# A nanobody interface with a Myxococcota HEAT repeat protein

Target, a HEAT repeat domain-containing protein: MVFGLFSKEKSLQKTIEKATNKLAQQVDRMGALEKLREEATEEALFGLCKRFGVTSMKGVEDEQEKHWVVETLVAKGSAALPPLVKYMKGAQQLAFPLRVLERIADKPKVLEVVDEIFASEPPGYVRMPERRIDLMRWYSEWKPATDAEVVDRLAPYVVDFDENSRFTAIEGLDGKDPEKIAPPLITALLRPEEESGRIKRTIVEVLAKSKAPLGDQAAHVTAAIQGAGPLADDFKVDGAIVKKR

Starting binder, a nanobody (VHH): EVQLQASGGGLVQAGGSLRLSCAASGRTFSLLAFAWFRQAPGKEREFVTAISPIGSRTSYTDSVKGRFTISRDNAKNTVYLEMNSLKPEDTAVYYCATGWALALLNPSEPSKYNYWGQGTQVTVSS

The site is mostly helical. The binder's CDR1 loop rests near target V159, P184 and T187, CDR2 sits by target D152, and CDR3 reaches the stretch from target D115 to P123. Numbering is sequential along each chain, not an antibody scheme.

All structures and binding outcomes here are computed rather than measured. Each trial edits the template, meaning the best binder so far, and is compared with it.

## CDR2 and the target's aspartates

How does predicted affinity change with S56→Y in CDR2?

Result: Predicted affinity falls. The serine hydrogen-bonds to target D152, and tyrosine may be too long to do the same. The variant cannot be placed reliably, so its contacts are unknown.

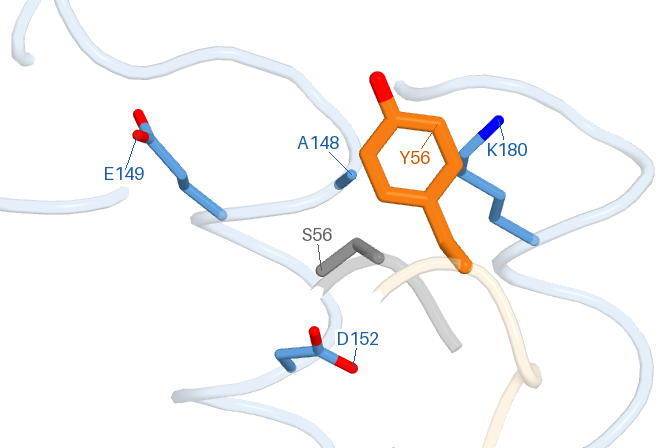
S56→Y near target A148, E149, D152 and K180, with the old side chain gray, the new one orange and target residues blue. The close-ups each come from a single predicted structure, whose polar contacts are dashed; a bond that most other predictions lack is treated as absent in the text.

Are S52→N and R57→I, both in CDR2, good or bad news for binding?

Result: Very bad news, by prediction. In the template, S52 hydrogen-bonds to target D152, and R57 forms a salt bridge with target D115 that isoleucine cannot make. No dependable pose emerges, and either edit could be responsible.

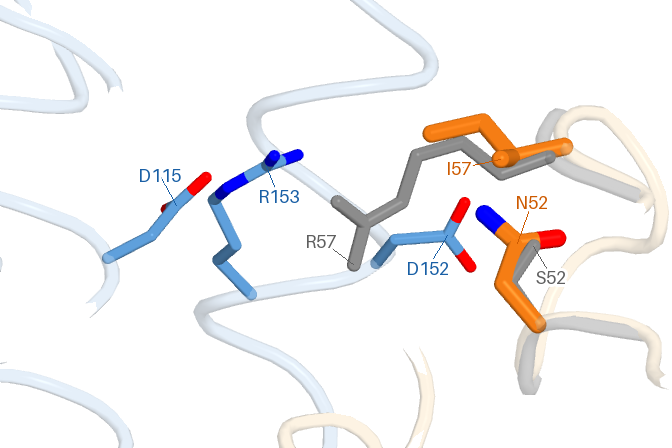
S52→N and R57→I, laid onto the template's pose near target D115, D152 and R153.

Do G55→R and S56→L in CDR2 help or damage binding?

Result: Modelled binding suffers badly. G55 only grazes target D152, while S56 offers it a hydroxyl that leucine lacks. Two bulky side chains may crowd this turn, though the variant's placement is uncertain.

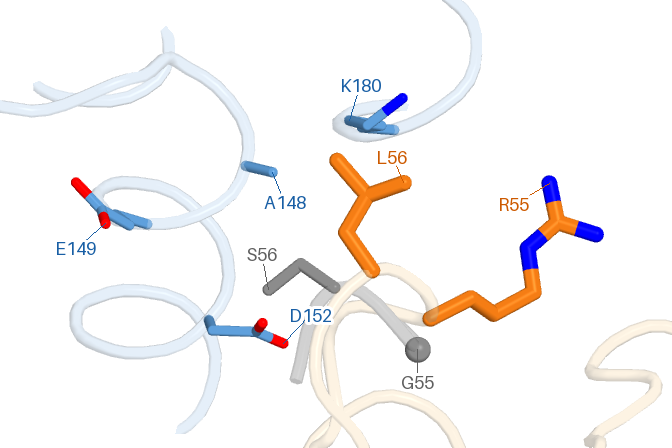
G55→R and S56→L, laid onto the template's pose near target A148, E149, D152 and K180.

## CDR2 and CDR3 together

Is the variant with S52→Q in CDR2 and L105→R in CDR3 predicted to improve on the template?

Result: No, it is a large step backward. The edits replace a hydrogen-bond partner of target D152 and a leucine lying against target D115 and A119. With no trustworthy pose, the cause stays open.

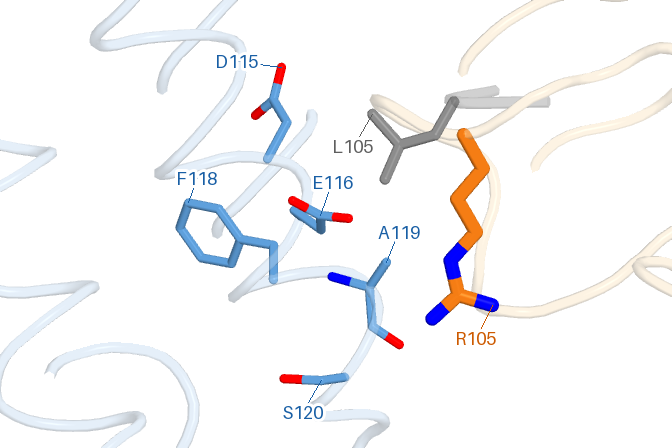
L105→R, laid onto the template's pose near target D115, E116, F118 and A119.

Would I54→T in CDR2 with L105→G in CDR3 count as affinity-maturing?

Result: Yes, predicted affinity matures greatly, and both edits enter the template. T54 keeps isoleucine's backbone hydrogen bond to target D152 and its contacts with target A148 and V151. It loses target K180 but adds a side-chain hydrogen bond to D152. G105 gives up leucine's contacts with target D115 and A119. A hydroxyl plausibly suits the aspartate's surroundings, but neither edit can be credited alone.

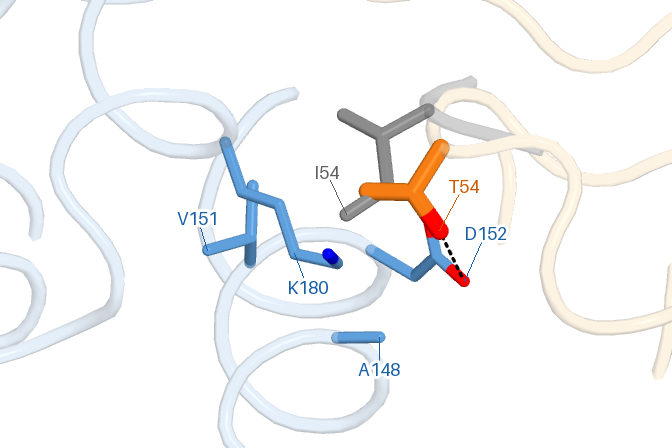
I54→T beside target A148, V151, D152 and K180.

In what direction, if any, do P53→I in CDR2 and L104→W in CDR3 move binding?

Result: Predicted binding moves upward, and both edits are kept. Proline touches only target D152, whereas I53 also reaches target A155 and P156 and makes a backbone hydrogen bond to D152, something proline cannot donate. L104 has no consistent contact, but W104 spreads across target D115, F118, A119, R153, P156 and Y157. Both edits may contribute. Elsewhere, T54 picks up target K180 and L31 loses target V158.

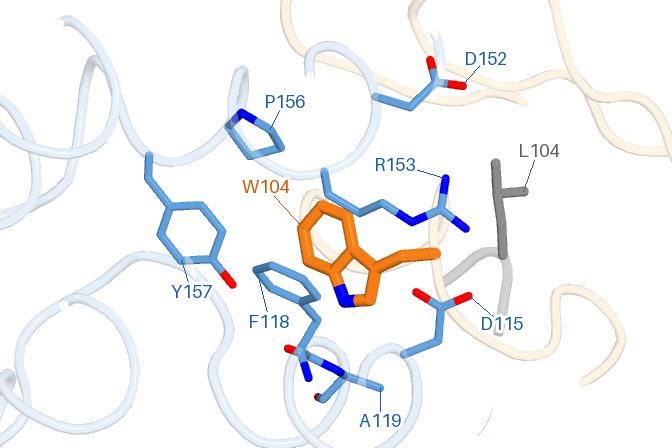
L104→W among target D115, F118, A119, R153, P156 and Y157, with the old binder laid onto the new pose.

What happens to predicted affinity with T54→L in CDR2 and W104→F in CDR3?

Result: Predicted affinity falls sharply. L54 keeps threonine's packing and backbone hydrogen bond but loses the side-chain bond to target D152. The smaller ring of F104 gains target D152 while letting go of A119, P156 and Y157. Either loss could explain the drop.

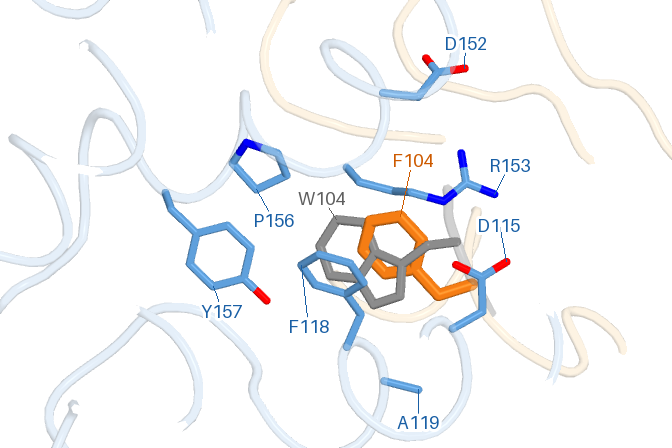
W104→F among target D115, F118, A119, D152, R153, P156 and Y157.

Are the CDR2 edits I53→H and R57→Q good or bad news for binding?

Result: The prediction is very bad news. Histidine puts a polar ring where isoleucine meets target D152, A155 and P156, and glutamine removes the charge that pairs with target D115. Both are plausible costs, but the new pose is too uncertain to tell.

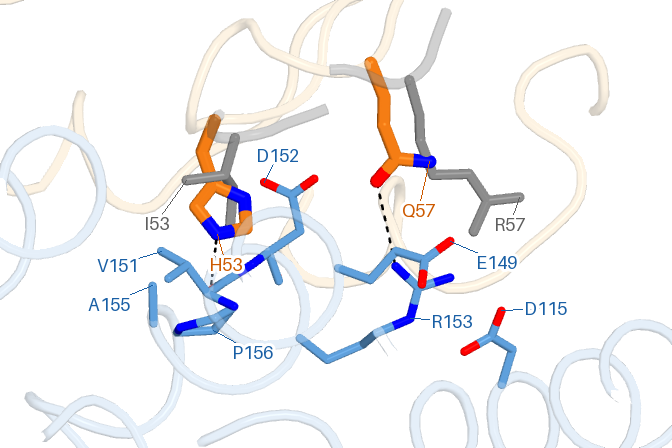
I53→H and R57→Q near target D115, D152, R153, A155 and P156.

## CDR1 and CDR3

Does L31→R in CDR1 help or damage binding?

Result: Expected binding suffers severely. Leucine nestles among target A155, V159, P184 and T187. This largely nonpolar patch probably accommodates a long, charged side chain poorly, although the variant yields no reliable pose.

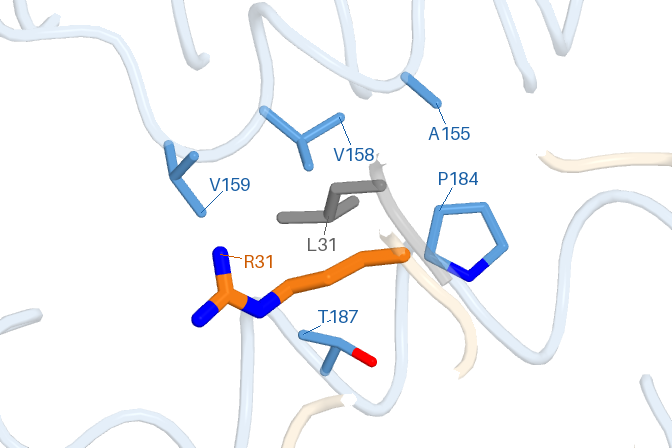
L31→R beside target A155, V158, V159, P184 and T187.

Is the CDR3 variant L102→G predicted to improve on the template?

Result: Yes, it is an improvement and becomes the template. Neither this template's L102 nor the glycine touches the target consistently, so direct contacts do not explain the gain. Elsewhere, L31 regains target V158 and W104 adds target P122, while T54 loses target A148 and S56 loses its hydrogen bond to target D152. Glycine may let the loop settle differently.

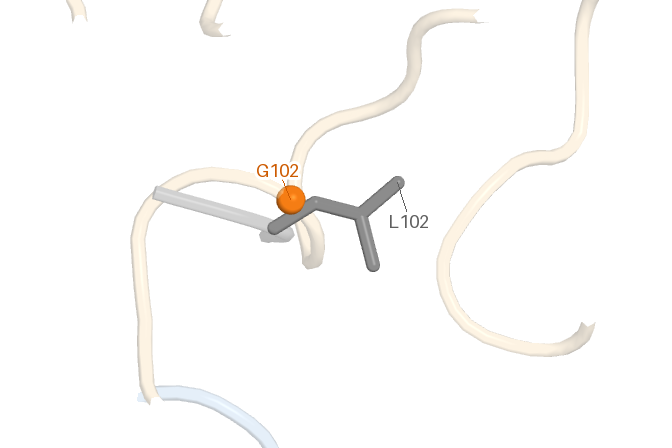
L102→G, with no target residue close enough to draw.

Would L31→Q in CDR1 count as affinity-maturing?

Result: No, it strongly erodes predicted affinity. Glutamine keeps most of leucine's neighbours, trades target V158 for P156, and even hydrogen-bonds to the backbone of target P184. Together with the arginine trial, this suggests that nonpolar character matters more here than an extra hydrogen bond.

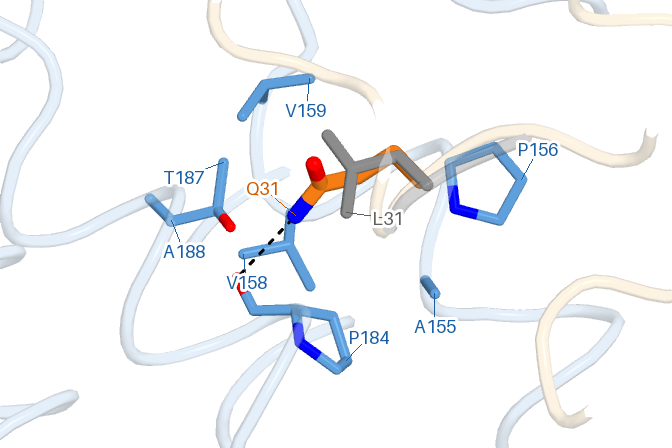
L31→Q among target A155, P156, V158, V159, P184 and T187.

## CDR2 and the loops around it

Which way, if any, do S52→A in CDR2 and G105→Y in CDR3 move binding?

Result: Computed binding moves downward. Alanine loses serine's hydrogen bond and scarcely reaches target D152. G105, whose backbone by now hydrogen-bonds to target D115, gives way to a tyrosine lying against target D115, E116 and A119 without that bond. Contacts also shift at binder L31, W100 and W104. The lost hydrogen bonds may outweigh the added packing.

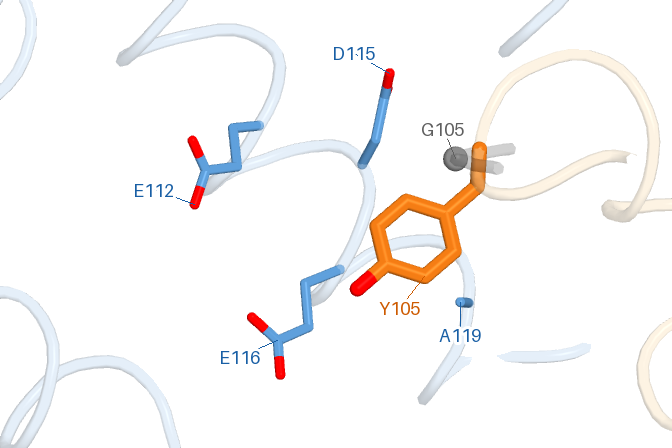
G105→Y beside target E112, D115, E116 and A119.

How does predicted affinity respond to I53→F and R57→K in CDR2?

Result: Predicted affinity falls steeply. F53 keeps the backbone bond to target D152 but trades target P156 for V151 and P184. K57 makes a salt bridge with target D115, which R57 lacks in this template, and remains near the like-charged target R153. Binder S30, L31 and T54 lose contacts, while S56, W100 and A101 gain some. The ring may nudge the binder out of place, but the contacts give no clear explanation.

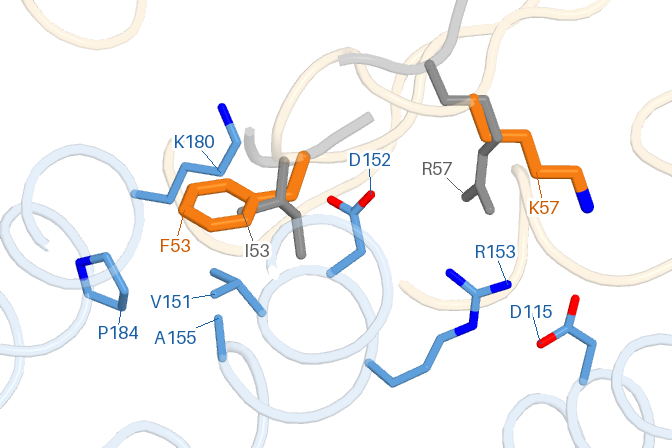
I53→F and R57→K near target D115, V151, D152, R153, A155 and P184.

Are S30→F in CDR1 and S52→L in CDR2 good or bad news for binding?

Result: Very bad news for modelled binding. S30 rests against target P183, and S52 gives target D152 a hydrogen bond that leucine's side chain cannot supply. Added bulk or the missing hydroxyl may be responsible, but the new contacts cannot be established.

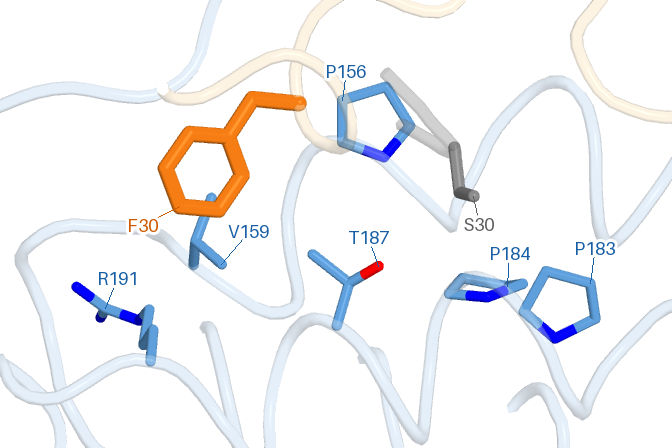
S30→F, laid onto the template's pose near target P183, P184, T187 and R191.

Do S30→Y in CDR1 and S52→T in CDR2 help or damage binding?

Result: Predicted binding suffers greatly. Y30 still touches target P183, T52 keeps the hydrogen bond to target D152 and adds packing there, and S56 regains its own bond to D152. These contacts do not account for the loss.

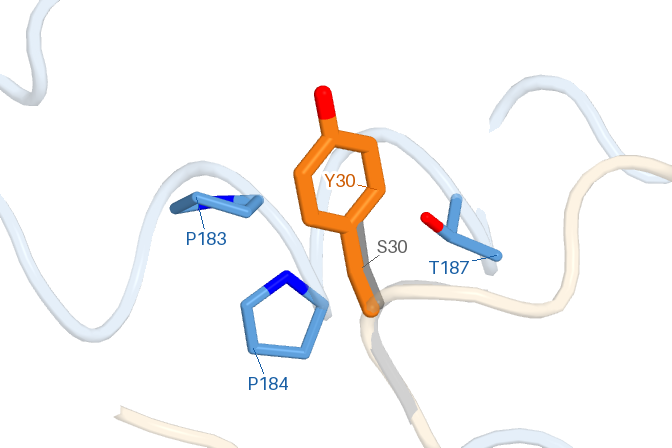
S30→Y beside target P183, P184 and T187.

## The whole interface

The best design carries P53→I, I54→T, L102→G, L104→W and L105→G. It is predicted to bind far better than the starting nanobody, and its interface is modelled with confidence.

Final binder: EVQLQASGGGLVQAGGSLRLSCAASGRTFSLLAFAWFRQAPGKEREFVTAISITGSRTSYTDSVKGRFTISRDNAKNTVYLEMNSLKPEDTAVYYCATGWAGAWGNPSEPSKYNYWGQGTQVTVSS

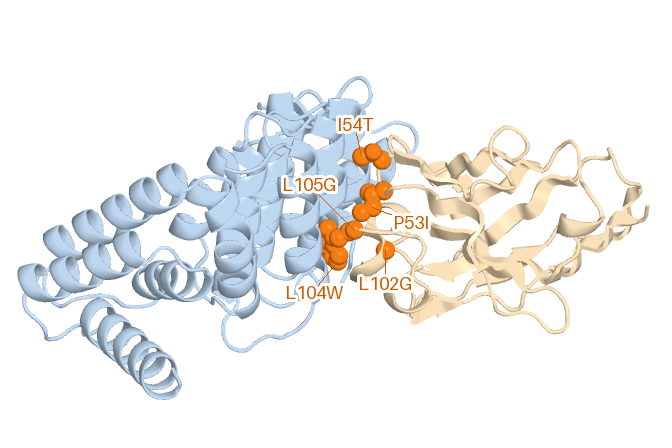
The final complex, with the target pale blue, the binder pale orange and the side chains that differ from the start as orange spheres.

## What this target wants

The predictions favor small hydrogen-bond donors around target D152, supplied by binder S52, T54 and the backbone of I53. Nearby they favor nonpolar packing: I53 against target A155 and P156, L31 in the patch around target V159 and P184, and a broad tryptophan at 104 spanning target F118 to Y157. Glycine is favored over leucine at binder 102 and is also carried at 105. Evidence for positions 52, 53, 54, 104 and 105 comes only from paired edits.

The predictions argue against polar or charged residues at binder 31 and bulky ones at 56. More tentatively, they disfavor replacing S52 or R57, placing aromatic rings at 30 or 53, and shrinking W104.